The target is demethylrebeccamycin-D-glucose O-methyltransferase, and the binder is a nanobody of 116 residues. The site is formed mainly by helices, with contributions from neighbouring loops and a strand.

Target sequence: MSEGPYVHGYSPRESERLHDQADTLAELLHCDTRYDPGERVLEAGCGVGAQTIHLAANSPTARFTCIDINPLSLEQARRLAESRQLTNVQFRQASLFELPFDDASFDHVFVCFVLEHLADPLGALAELRRVLKPGGTLTVIEGDHGSAYFHPDSPHARAAIQTLIDLQATAGGDSLIGRRLYPLLRAAGFEQVHVRPREVYADASRPAWVEGFTRNTFTAMVAGVREAAIDAALLPAERFDQGLADLERTAGNNGTFCYTFFKAVAVR

Starting nanobody: QLQLVESGGGLVQAGGSLRLSCTASGGTINAGWFRQGPGKEREFVAAIEVGEGSTYYADSVKGRFTISRDNAKNTLYLQMNSLKSEDTAVYYCAATGQLRSLESVWGKGTRVTVSS

Numbering is sequential along each chain and follows no antibody scheme. At the start, binder Asn30, Phe34, Phe44, Ala47 and Tyr56 lie against the target helix bearing Leu72, Glu75, Gln76 and Arg79. The third complementarity-determining region (CDR3) reaches target Asn70, Leu167, Gly224 and Val225. All structures and binding outcomes here are computer predictions, not measurements. Each trial edits the incumbent, the best design so far, and is judged against it.

With Gln98→Val and Ser101→Ile, both in CDR3, predicted binding holds about steady. Valine gives up the glutamine's hydrogen bond to the target Met221 backbone and its contact with Gly224, while isoleucine rests against target His117, which serine only grazed. Loss and gain may cancel, and the starting design remains the incumbent.

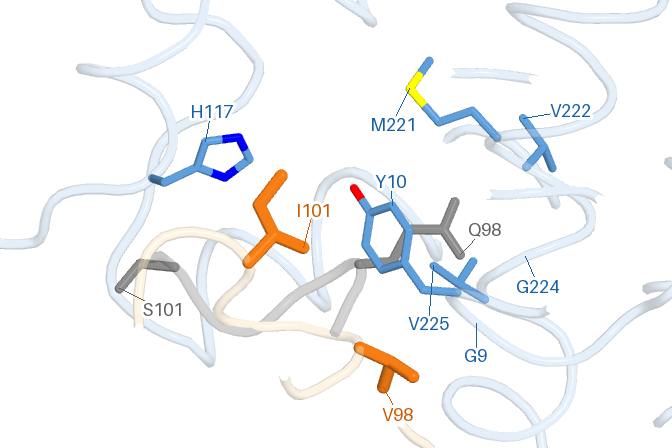
Gln98→Val and Ser101→Ile, with old side chains gray, new ones orange and target residues, including His117, Met221 and Gly224, blue. The close-ups each come from a single predicted structure, whose polar contacts are dashed; only those that persist from model to model count as bonds in the text.

Pairing Gln98→Ile with Ser101→Pro seems to enhance predicted affinity greatly. Ile98 loses the bond to target Met221 but stays against Gly224, Pro101 settles onto target His117, and binder Arg100 gains a hydrogen bond to the target Ala171 backbone. Proline may steady the loop, although neither edit can be credited alone. Both are carried forward.

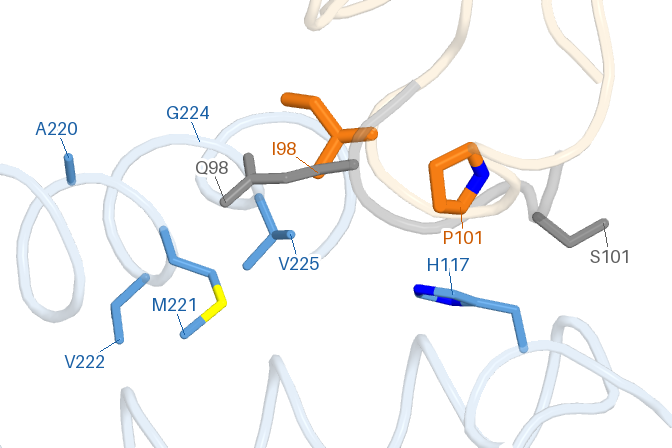
Gln98→Ile and Ser101→Pro, near target His117, Met221 and Gly224.

Swapped into the incumbent, Gly32→Ala, just after CDR1, impairs modelled binding. A glancing contact with target Leu72 becomes one with Gln76, and the nanobody shifts. New contacts form elsewhere, but binder Asn30 no longer rests on target Leu72, and binder Tyr56 leaves Gln76 and Arg79. Even a methyl group may disturb the seating on this helix.

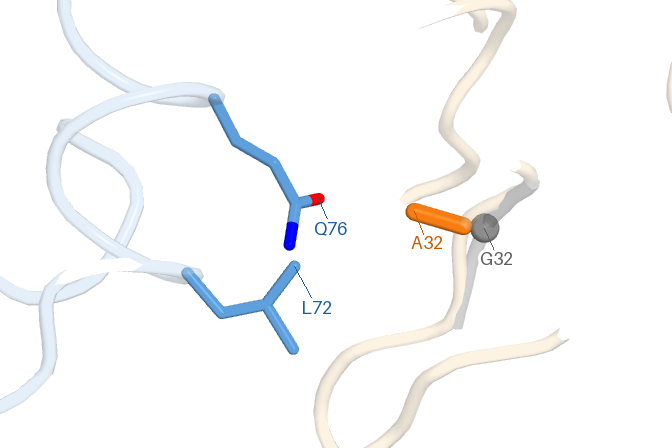
Gly32→Ala beside target Leu72 and Gln76, with the old binder laid onto the new pose.

Under Pro101→Leu, predicted binding to the target is severely impaired. Proline lay against target His117, but the variant cannot be placed reliably, so no new contacts explain the result. The loop may depend on the backbone restraint of the proline ring.

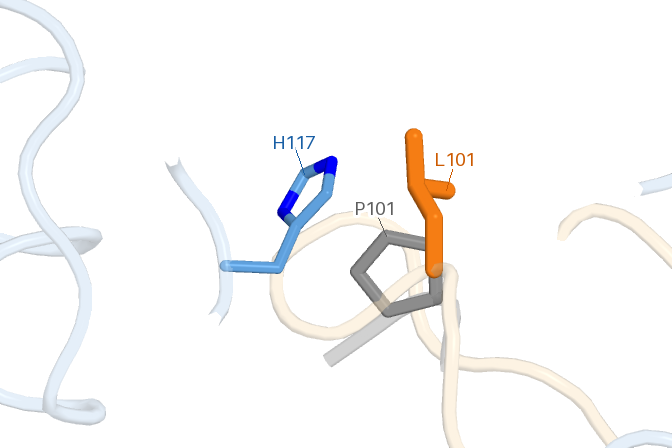
Pro101→Leu beside target His117.

With Leu99→His in CDR3, computed binding weakens sharply. Leucine made a hydrophobic contact with target Leu167, whereas the histidine variant has no dependable binding orientation. A polar ring is plausibly a poor partner for that aliphatic surface.

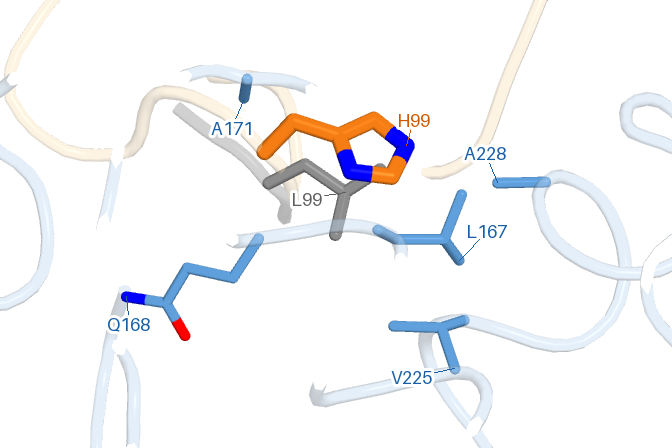
Leu99→His, near target Leu167, Ala171 and Val225.

Leu102→Phe, further along CDR3, appears to raise predicted affinity. Leucine touched target His117 and Leu118; in a shifted pose, phenylalanine meets Gly45, Asp68, Val114 and His117. The binder Pro101 backbone gains a hydrogen bond to target Asn70, although binder Tyr57 and Trp106 lose contacts with target Arg79 and Pro71, respectively. The broad ring probably fills this part of the site better, and it joins the incumbent.

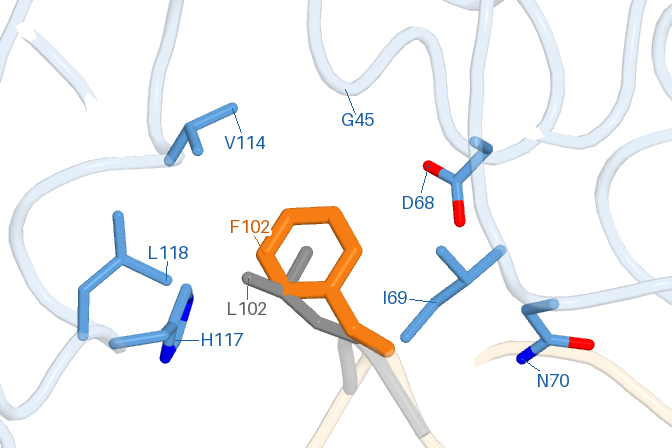
Leu102→Phe among target Gly45, Asp68, Val114, His117 and Leu118.

Introduced just before CDR2, Ala47→Leu reduces expected binding. Alanine touched target Gln76, and leucine reaches Leu72 as well. The nanobody moves, however, and despite new hydrogen bonds, binder Asn30, Phe44 and Leu99 lose packing against target Gln76, Arg79 and Val225, respectively. The added bulk seems to cost more across the interface than it returns locally.

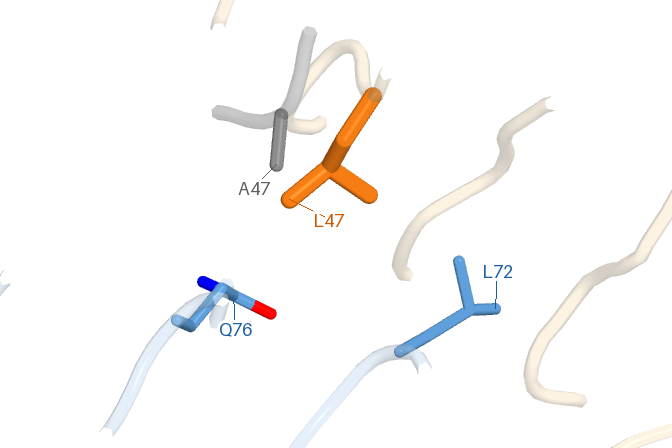
Ala47→Leu beside target Leu72 and Gln76.

Binding under Glu49→Asp, at the start of CDR2, is predicted to improve. Glutamate only brushed target Val48 and Gln76, whereas aspartate forms a hydrogen bond to Gln76. The charge is unchanged, so the shorter side chain probably places its carboxylate better. Binder Asn30 and Ala47 lose packing against that glutamine, but the edit is retained.

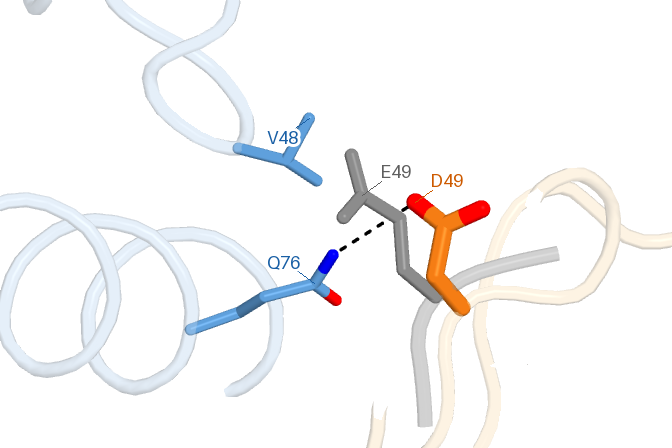
Glu49→Asp, near target Val48 and Gln76.

With Ile48→Leu and Asp49→Ser, modelled binding weakens. Position 48 is marginal to target Gln76 with either residue, while serine fails to keep the aspartate's hydrogen bond. The pose shifts, and binder Asn30 and Ala47 again lean on Gln76. The missing bond is a likely cause, though the two edits are not separated.

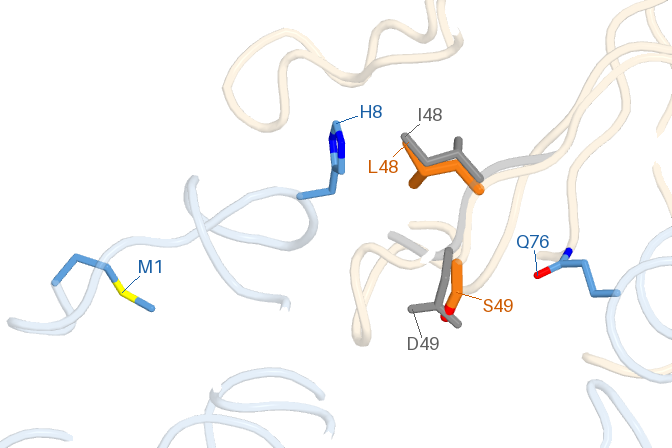
Ile48→Leu and Asp49→Ser, with target Met1, His8 and Gln76.

Asn30→Leu, in CDR1, seems to diminish predicted affinity greatly. Asparagine lay against target Leu72 and formed hydrogen bonds to Ser73 and Gln76. Leucine, similar in size, still touches Leu72 and Ser73 but cannot make those bonds, which suggests that the amide matters more than the space it fills.

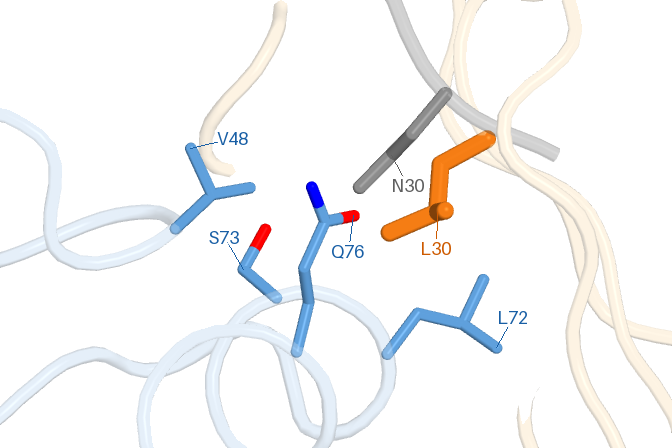
Asn30→Leu, near target Val48, Leu72, Ser73 and Gln76.

Placed in the incumbent, Ile98→Glu strongly impairs computed binding. Glutamate keeps the isoleucine's contact with target Gly224 and adds Val225 as the pose shifts. Pressing a carboxylate against this nonpolar stretch of helix probably strips it of water without supplying a partner.

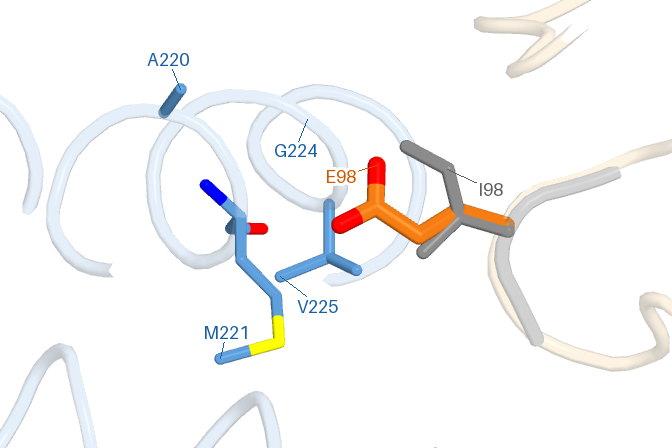
Ile98→Glu beside target Ala220, Met221, Gly224 and Val225.

Under Asn30→Pro, expected binding is much poorer. Proline makes no lasting contact where asparagine engaged target Leu72, Ser73 and Gln76. Binder Asp49 also loses its hydrogen bond, and binder Ile98 and Leu99 part from target Gly224 and Val225. Besides removing the amide, proline may distort CDR1.

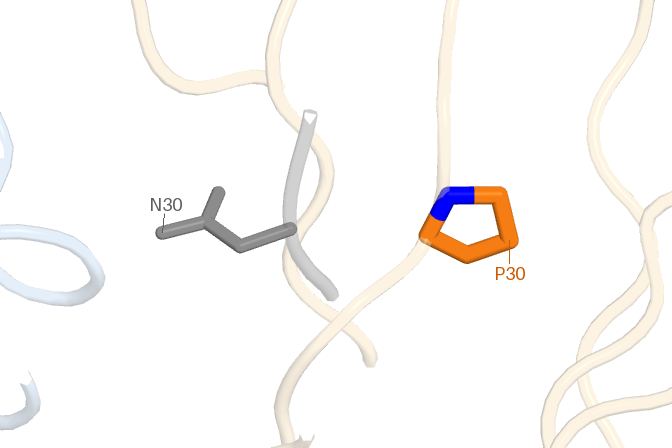
Asn30→Pro, with the old binder laid onto the new pose and no target residue near enough to draw.

With Gly32→Tyr, predicted binding falls steeply. The ring presses on target Leu72 and Gln76, where glycine scarcely reached Leu72, and the nanobody shifts. Binder Ser104 and Trp106 gain contacts, but Asn30 loses its hold on target Leu72 and Ser73, and Thr96 its bond to target Asn70. As with alanine, a side chain here appears to displace better interactions.

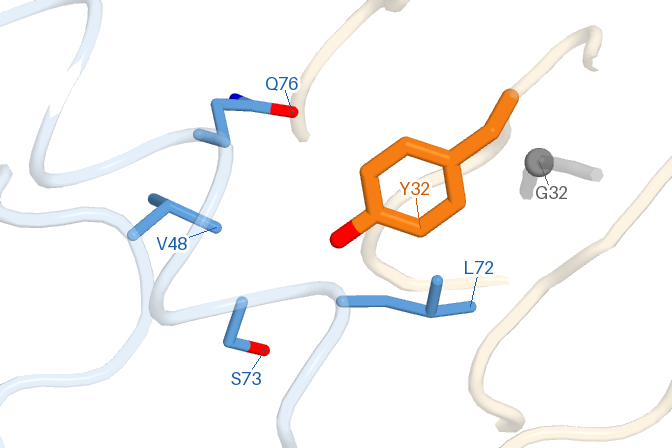
Gly32→Tyr among target Val48, Leu72, Ser73 and Gln76.

Together, the CDR3 edits Ala95→Ile and Pro101→Asn seem to lower modelled affinity drastically. Alanine hardly met target Leu72, while proline rested on His117 and bonded to Asn70 through its backbone. The variant's placement is too uncertain to interpret. Losing proline's rigidity may contribute, but so may the bulk added at position 95.

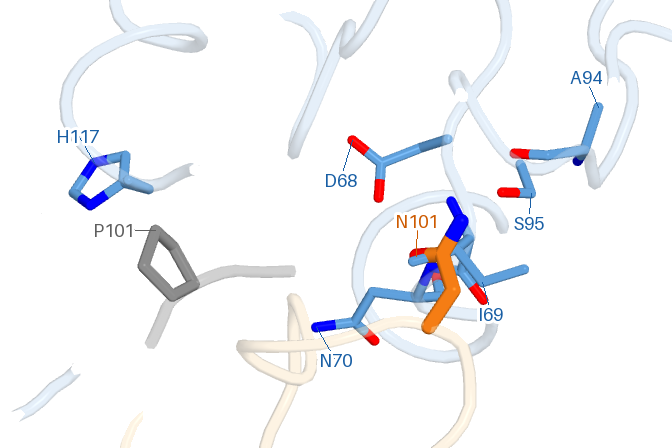
Pro101→Asn near target Asp68, Asn70 and His117, with the variant laid onto the earlier design's pose.

Swapped into the incumbent, Ile98→Asn and Pro101→Leu greatly impair predicted binding. Asn98 trades packing against target Gly224 for a hydrogen bond to its backbone and a contact with target Tyr10. Leu101 touches target His117 but lacks the backbone bond to Asn70. In the shifted pose, binder Asn30 loses target Ser73 and binder Phe44 loses Arg79. Pro101→Leu was damaging alone in an earlier incumbent, so the share due to Asn98 is unclear.

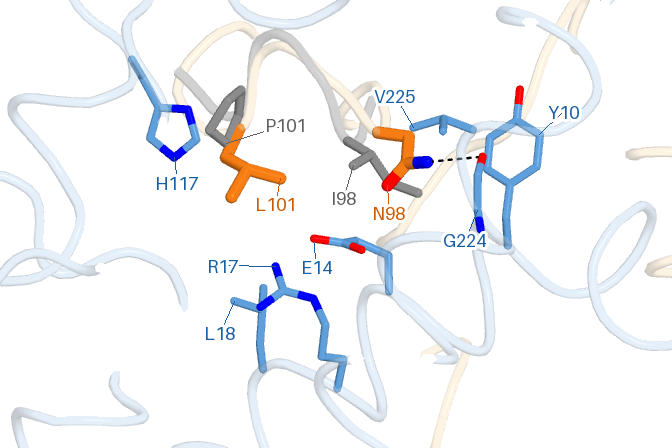
Ile98→Asn and Pro101→Leu, near target Tyr10, His117, Gly224 and Val225.

Computed binding under Tyr56→Asp, on the strand leaving the CDR2 loop, is heavily impaired. Tyrosine spanned target Gln76, Arg79 and Leu80; aspartate retains only Arg79, with which it forms a salt bridge. The pose moves, binder Asp49 loses its hydrogen bond, and binder Arg100 leaves target Ala171. The charge pair apparently cannot replace the ring's broad coverage of the helix.

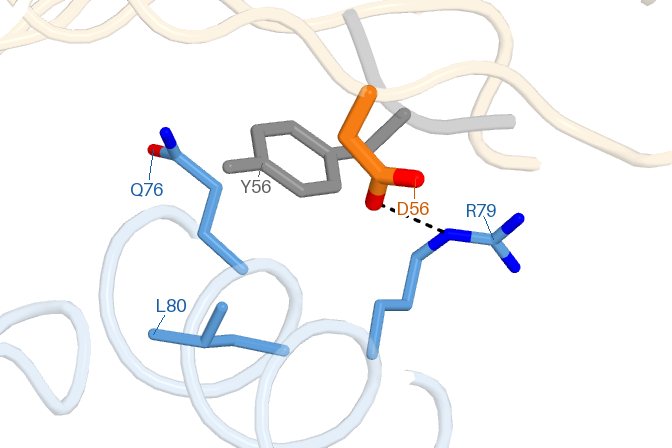
Tyr56→Asp beside target Gln76, Arg79 and Leu80.

The best design of the series carries Glu49→Asp, Gln98→Ile, Ser101→Pro and Leu102→Phe. Its interface is modelled with confidence, and its predicted binding is far better than that of the start.

Final nanobody: QLQLVESGGGLVQAGGSLRLSCTASGGTINAGWFRQGPGKEREFVAAIDVGEGSTYYADSVKGRFTISRDNAKNTLYLQMNSLKSEDTAVYYCAATGILRPFESVWGKGTRVTVSS

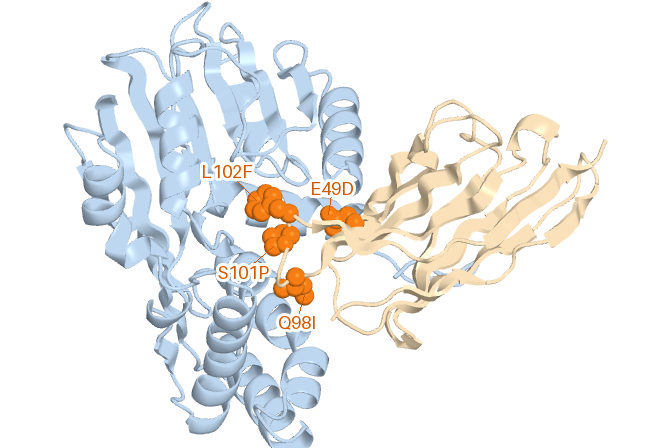
The final complex, with the target pale blue, the binder pale orange and side chains that differ from the start as orange spheres.

The predictions favor a binder that engages this target in two ways. Along the target helix from Leu72 to Leu80, they favor short polar side chains flanked by aromatic ones. Binder Asn30 bonds to target Ser73 and Gln76, binder Asp49 bonds to Gln76, and binder Tyr56 covers Gln76, Arg79 and Leu80. Binder Phe34 and Phe44 add packing, and Thr96 adds hydrogen bonds, though none of these three is varied.

In CDR3, the predictions favor nonpolar side chains on a restrained loop: Ile98 against target Gly224, Leu99 against target Leu167 and Val225, Pro101 against target His117, and the ring of Phe102 among target Gly45, Asp68, Val114 and His117. They disfavor a negative charge at binder position 98, histidine at 99, replacement of Asn30 or Pro101, and exchange of the Tyr56 ring for a small acid. Added bulk at positions 32 and 47 is also best avoided, since the contacts it brings come with a shifted pose and losses elsewhere in the interface.